Changing an antibody Fv against an alphaproteobacterial nuclease

The target is a nuclease from Alphaproteobacteria, and the sequence here may be just one domain of it. The site centres on a helical stretch and the loop that follows, with neighbouring residues from elsewhere in the chain. The binder is an antibody Fv made of heavy-chain (HC) and light-chain (LC) variable domains.

Target sequence: MNLALALLAALSLTVTDGDTVRLGDERIRLIGVDTPEVRRPKCKAEKMLGDRATIYVKARLATAKDVQINRDGVDRYGRTLAHVVLDGEDLGKALIDAGLGMEYYGGRRGWKWC

Starting binder: VH: EVQLQESGPSLVKPSQTLSLTCSVTGDSVTSGYWSWIRKFPGNKLEYMGYINFNGDTYYHPSLKSRISITRDTSKNQYYLQLNSVTTEDTATYYCASEREGVWGAGTTVTVSS VL: DIVLTQSPATLSVTPGDSVSLSCRASQSVFDLLHWYQQKSHESPRLLIKYASTRMSGIPSRFSGSGSGTDFTLSINSVETEDFGMYFCQQSFDLPFTFGGGTKLEIK

Modelled complex:
Amino acid sequence: MNLALALLAALSLTVTDGDTVRLGDERIRLIGVDTPEVRRPKCKAEKMLGDRATIYVKARLATAKDVQINRDGVDRYGRTLAHVVLDGEDLGKALIDAGLGMEYYGGRRGWKWC
Amino acid sequence: EVQLQESGPSLVKPSQTLSLTCSVTGDSVTSGYWSWIRKFPGNKLEYMGYINFNGDTYYHPSLKSRISITRDTSKNQYYLQLNSVTTEDTATYYCASEREGVWGAGTTVTVSS
Amino acid sequence: DIVLTQSPATLSVTPGDSVSLSCRASQSVFDLLHWYQQKSHESPRLLIKYASTRMSGIPSRFSGSGSGTDFTLSINSVETEDFGMYFCQQSFDLPFTFGGGTKLEIK
């Protein structure tokens, strides 16, 4: 894996929602975090919090100087599973600390957005 | 390092179009977000808008009918155009890199007959 | 628009004093709050981003704290070179907005 390509790729990241970003055609799902659904939310509160999580990720990517994508697998939908590290801080952790996501590694969710 | 420099007229007559250029060195205008901000007399700052790596723009709603932000990637420059200016547009105009948090030196534009 | 209210408007201090500048947001901006310093005839200089991350080259006497709606910029042992205007800026929701500023002056 070429480090220079990773740096260039980080400058071109776009945001799908709070836990999903894109590098061109590569869909990247953040490891360790679940954020509220924006496309088919179960309530207004979920939509609103999900939109805020999406905005938060856009803001962080717009101002991040160093971006690392540590890829670790592919899910059943073809998404790359990865940690995205912004200036030394894991984006999934930043979302959790901001109250915009919950720690999640698969399985049953123990939280509700509504 | 990243440096930004504004250039353009210092005096513009009411109803004319204000056109400013931001020249960028040390980074490419095709990566990240590139902004225009202005500071009015009395030290009030207003975020005017941006152009990003995809060429997408954002404009402050109060300016949306009169503002345009564009770029020329071959010259590594981006531009502000503000139509139909009034004396209320008198300000110091800054271009800025959102990623680096670096601003240009600023250029003061007076709108006066 | 998210309104940022800075207080006090003016802060007069003797060099060596420690001070705190306040920025209050009308709604949560999470940690997406940044602090700028602007001295006379200079462009703004980014001091702190994301509420508490000091930018490279910024003296350690500057620190930021807070999250959500209440933010503080602290300057330990103010030096004469520190006087000028201080602005907070939020980058959570568009349009991005700035506070009205705090003027730090020597006396």

All structures and binding outcomes here are computational estimates, and none has been measured. Numbering runs sequentially along each chain. Binder residues carry HC or LC, and unprefixed residues belong to the target.

In the starting model, the LC faces the helix bearing R52, I55, Y56, A59, R60 and T63, and also reaches A98 and L100. The HC meets L11, S12, T14, A62, A64 and K65. Each variant is made from, and compared with, the parent, meaning the leading design at that point.

1. Problem: LC D31, in CDR-L1, lies against Y56 and hydrogen-bonds to it. State whether LC D31G is favourable or unfavourable for binding. Solution: Strongly unfavourable, by prediction, so the parent stays. The variant cannot be placed on the target with confidence. Glycine has no side chain to accept the hydrogen bond and may also loosen the loop; either could explain the loss.

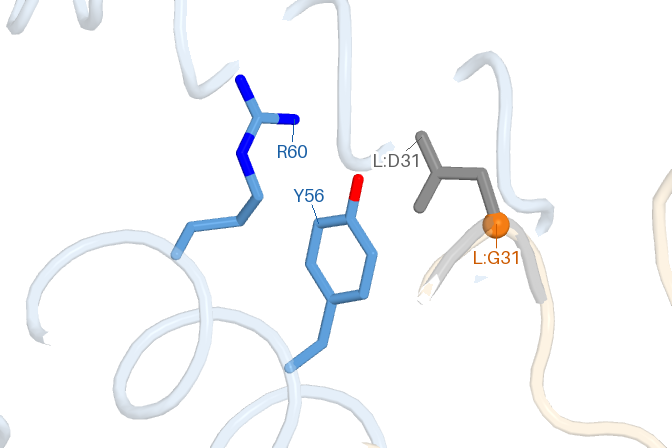
LC D31G near target Y56 and R60, with the variant laid onto the parent's pose; in the close-ups the old side chain is gray, the new one orange and the target's residues blue. Dashes in these pictures mark polar contacts in a single prediction; the text counts only contacts that most of the models share.

2. Problem: The same aspartate, still hydrogen-bonded to Y56, now becomes threonine. Is LC D31T a weaker or stronger partner for the target? Solution: Much weaker, the prediction suggests, and the change is dropped. Again no reliable binding arrangement emerges. Threonine can form hydrogen bonds, so polarity alone seems insufficient. With R60 nearby, the carboxylate's charge and geometry probably both matter.

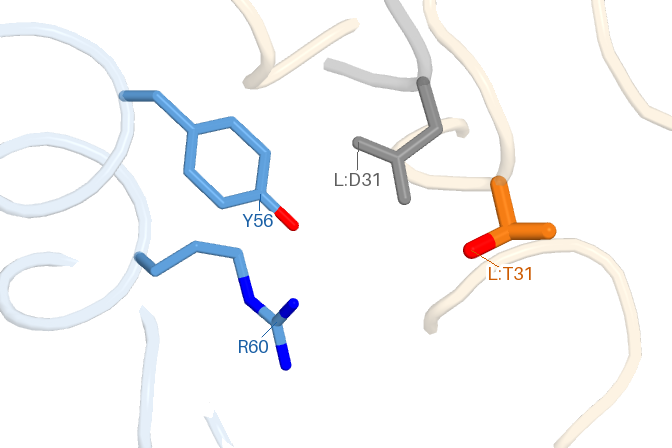
LC D31T beside target Y56 and R60.

3. Problem: LC Y50, in CDR-L2, rests against R60 and hydrogen-bonds to T63. Give me a call on LC Y50H: keep, cut, or indifferent? Solution: Keep; predicted binding improves, and this variant becomes the parent. Histidine retains both interactions and adds a hydrogen bond to R60. Its smaller ring, with two nitrogens, may suit this polar patch better. The added bond is absent from some later models, so it is an uncertain explanation.

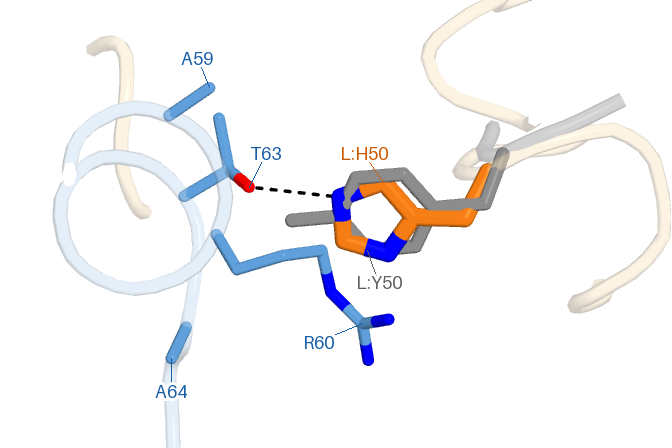
LC Y50H with target A59, R60, T63 and A64.

4. Problem: LC F30, in CDR-L1, sits against Y56, A98 and L100. State whether LC F30E is favourable or unfavourable. Solution: Predicted to be very unfavourable, leaving the parent in place. The modelling settles on no trustworthy complex. The likely cause is that a charged group, costly to strip of water, replaces a ring on a largely hydrophobic patch.

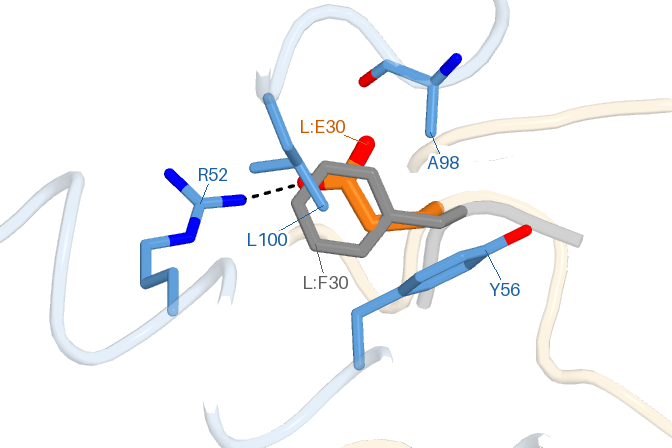
LC F30E with target R52, Y56, A98 and L100.

5. Problem: HC R99, in CDR-H3, lies along A64 and K65. Is HC R99M a weaker or stronger partner? Solution: Far weaker, it appears from the calculation, and arginine stays. The variant's position on the target is too uncertain to read contacts from. Methionine offers a long, flexible chain, so the missing guanidinium group may be what matters, although the parent's contacts do not show why.

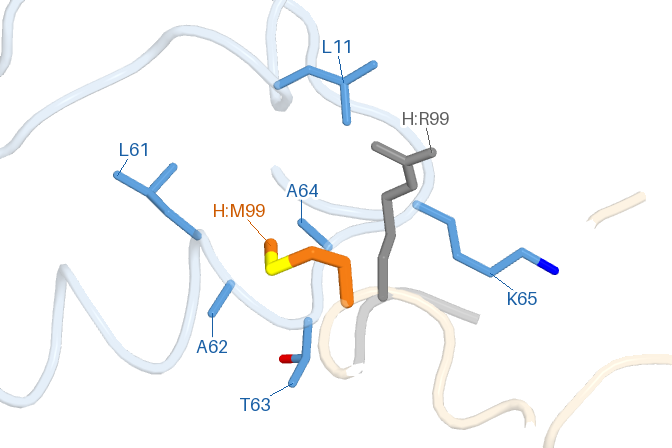
HC R99M laid onto the parent's pose, with target L11, L61, A62, T63, A64 and K65.

6. Problem: LC K49 is a framework residue that hydrogen-bonds to the T63 backbone and, in the current parent, forms a salt bridge with D87. Keep, cut, or indifferent on LC K49D? Solution: Cut; predicted binding worsens sharply. No dependable model of the complex results. Aspartate is shorter, cannot donate the hydrogen bond and would bring negative charge toward D87, so both interactions are probably forfeited.

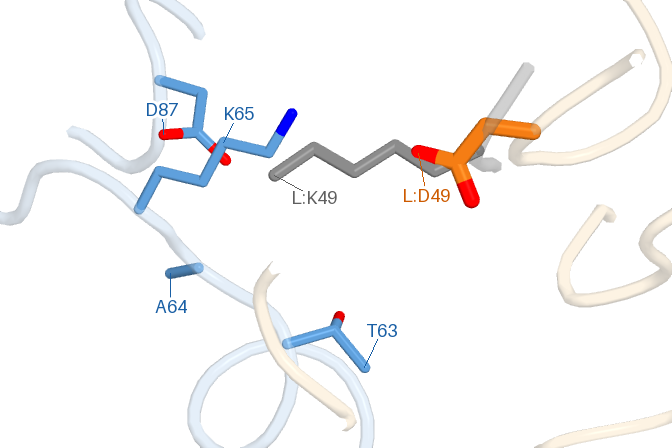
LC K49D with target T63, A64, K65 and D87.

7. Problem: HC E98, in CDR-H3, only grazes A62 and T63. State whether HC E98L is favourable or unfavourable. Solution: Favourable in the prediction, and it joins LC Y50H in the new parent. Leucine makes real contact with T63. A carboxylate with no charged partner on the target gives way to a nonpolar side chain, which plausibly fits better against the threonine.

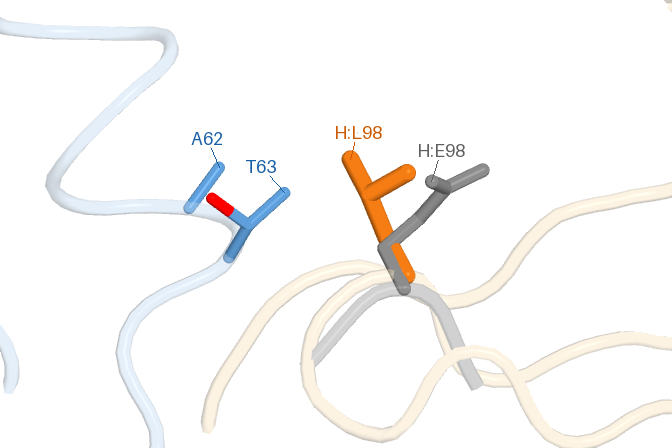
HC E98L beside target A62 and T63.

8. Problem: LC F92, in CDR-L3, leans on R52 and I55. Is LC F92L a weaker or stronger partner? Solution: Weaker, as modelled, so phenylalanine remains. Leucine holds on to I55 but no longer reaches R52. It is still hydrophobic, which suggests that the breadth of a flat ring counts on this part of the helix.

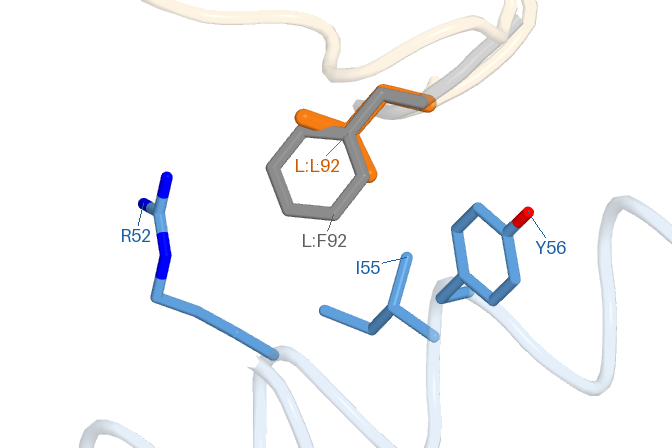
LC F92L with target R52, I55 and Y56.

9. Problem: Return to LC F30 and its neighbours Y56, A98 and L100. What is the call on LC F30L: keep, cut, or indifferent? Solution: Cut; computed binding falls a long way. Leucine touches Y56 but loses A98 and L100. Elsewhere, LC D31 loses the salt bridge it makes with R60 in the parent, and LC F92 leaves R52. Hydrophobicity alone seems inadequate; the ring probably spans the patch and helps seat neighbouring residues.

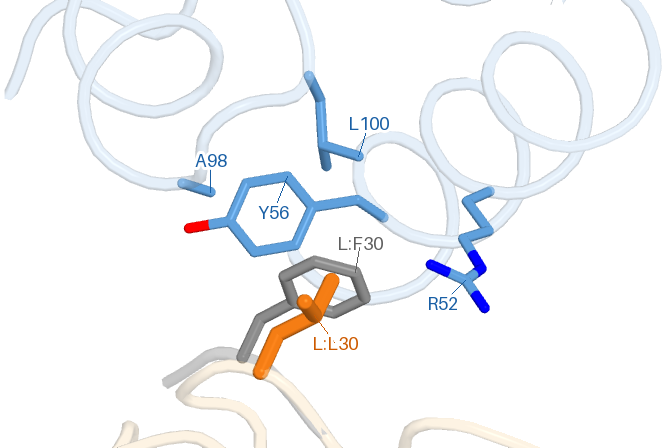
LC F30L with target R52, Y56, A98 and L100.

10. Problem: LC S91, in CDR-L3, makes only glancing contact with A59. State whether LC S91P is favourable or unfavourable. Solution: Favourable, by prediction, and the change is carried forward with the two already kept. Proline sits against T63, and the adjacent LC F92 gains contact with Y56. The ring adds nonpolar surface and restricts the backbone, which may hold the loop in a shape that fits the helix.

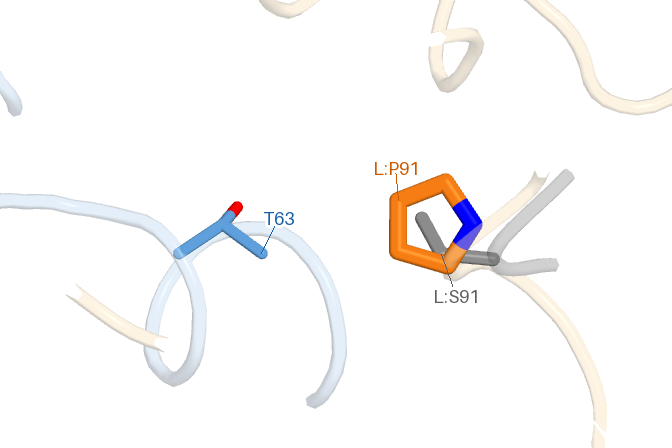
LC S91P beside target T63.

11. Problem: LC F30 still covers Y56, A98 and L100 in the new parent. Is LC F30Y a weaker or stronger partner? Solution: Apparently neither; the prediction is about level, and the parent is retained. Tyrosine keeps Y56 and L100, though not A98. Set beside glutamate and leucine, this points to the aromatic ring as the important feature, with the hydroxyl adding no evident benefit.

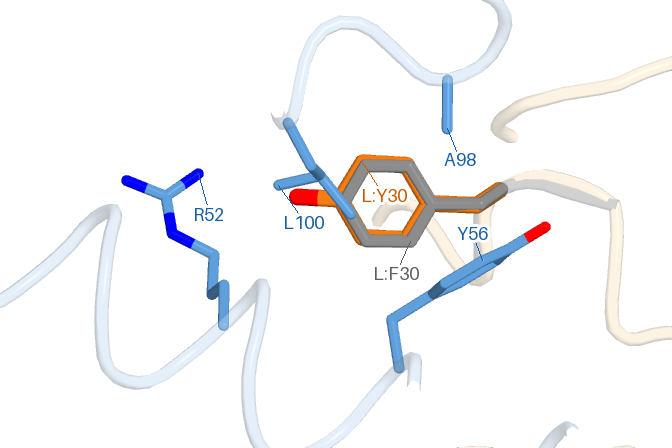
LC F30Y with target R52, Y56, A98 and L100.

12. Problem: HC R99 continues to lie along A64 and K65. Give me a call on HC R99V: keep, cut, or indifferent? Solution: Cut; expected binding is far worse. The binder adopts a different pose, in which the valine meets I55, so this contact is no simple addition to the old interface. Both a long and a short nonpolar replacement fare badly, suggesting that arginine's charged end helps maintain the original arrangement.

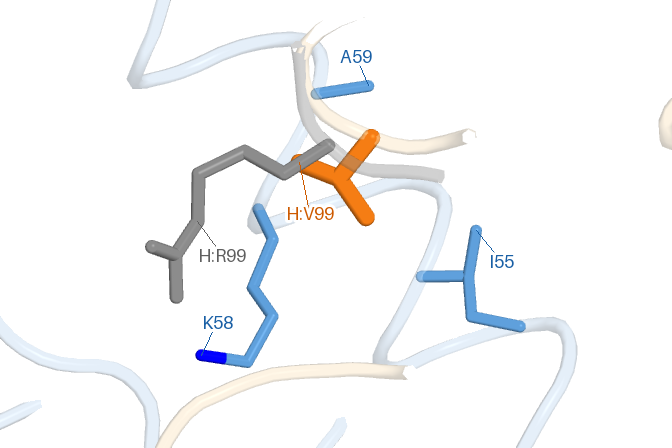
HC R99V with target I55, K58 and A59, the parent binder laid onto the new pose.

13. Problem: LC F92 now rests on I55 and Y56. State whether LC F92Y is favourable or unfavourable. Solution: Neither; it looks neutral in the prediction, and the parent stands. Tyrosine touches the same residues. The ring presumably does the work, while the hydroxyl is accommodated without finding a hydrogen-bond partner on the target.

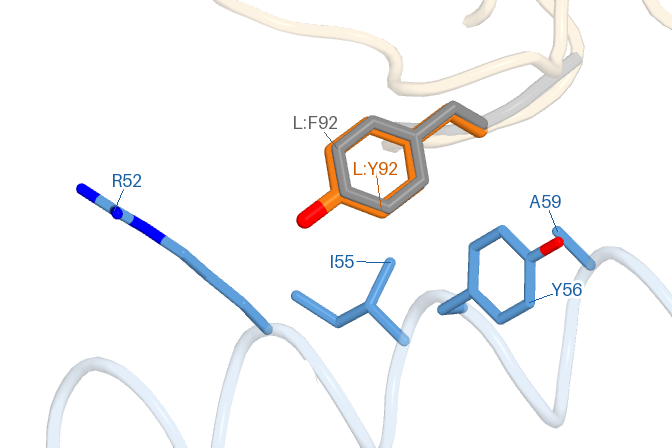
LC F92Y with target R52, I55, Y56 and A59.

14. Problem: The same phenylalanine, against I55 and Y56, becomes proline. Is LC F92P a weaker or stronger partner? Solution: Much weaker, according to the model, and it is set aside. Proline merely brushes I55 and A59. LC S28 gains a backbone hydrogen bond to R52, but HC L98 leaves T63, and LC D31 loses both its packing against Y56 and its salt bridge with R60. Removing the aromatic ring and placing two prolines in a row probably disturbs the fit well beyond this loop.

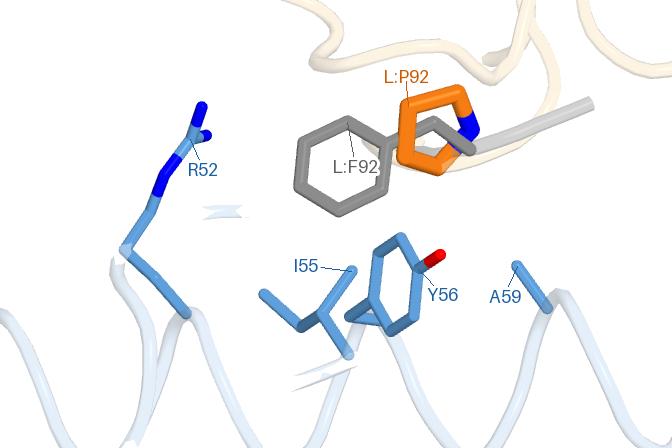
LC F92P with target R52, I55, Y56 and A59.

15. Problem: HC L98 lies against T63. Keep, cut, or indifferent on HC L98Y? Solution: Cut; predicted binding worsens. Tyrosine still touches T63, and HC R99 now does too, but LC L32 loses A59 and LC P91 loses T63. The larger ring may crowd this spot and push the LC off the helix. Of the three residues seen here, the medium-sized, nonpolar leucine appears to fit best.

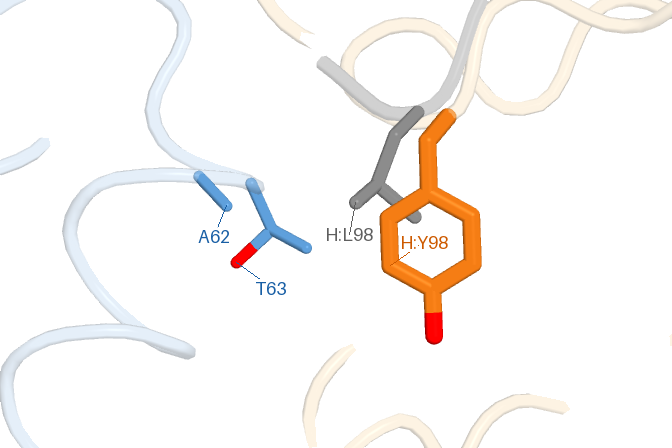
HC L98Y beside target A62 and T63.

The best design overall combines HC E98L with LC Y50H/S91P. It is predicted to bind far better than the starting Fv, and its interface is modelled with confidence.

Final binder: VH: EVQLQESGPSLVKPSQTLSLTCSVTGDSVTSGYWSWIRKFPGNKLEYMGYINFNGDTYYHPSLKSRISITRDTSKNQYYLQLNSVTTEDTATYYCASLREGVWGAGTTVTVSS VL: DIVLTQSPATLSVTPGDSVSLSCRASQSVFDLLHWYQQKSHESPRLLIKHASTRMSGIPSRFSGSGSGTDFTLSINSVETEDFGMYFCQQPFDLPFTFGGGTKLEIK

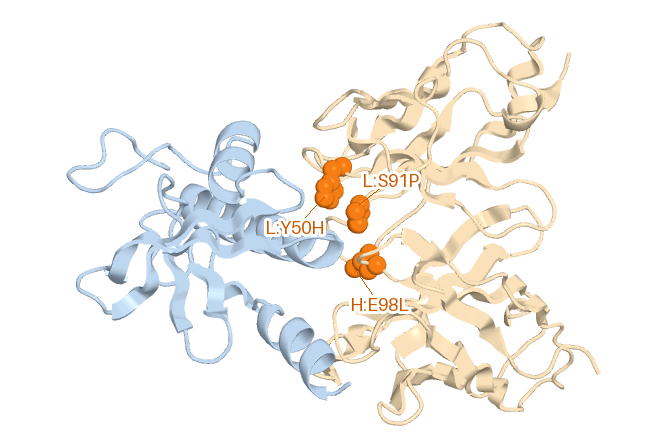
The whole final complex, with the target pale blue, the binder pale orange and the side chains that differ from the start as orange spheres.

What, then, does this target want? The predictions favour aromatic rings on either side of Y56: at LC 30, reaching toward L100, and at LC 92, against I55. Phenylalanine and tyrosine do about equally well at both. They favour aspartate at LC 31 for Y56 and R60, lysine at LC 49 for the T63 backbone and D87, and arginine at HC 99 beside A64 and K65. Around T63, where all the kept changes gather, they favour modest side chains: histidine at LC 50 for hydrogen bonding, with leucine at HC 98 and proline at LC 91 for nonpolar contact.

The modelled interface also includes LC L32 against Y56, A59 and R60, HC Y33 against A62, HC F53 against S12 and T14, and a salt bridge from HC E100 to K65. These positions are never varied, so their preferences remain open.

The predictions argue against giving up the ring at LC 30 or LC 92, removing the charge at LC 31 or HC 99, reversing it at LC 49, or putting a bulky ring at HC 98.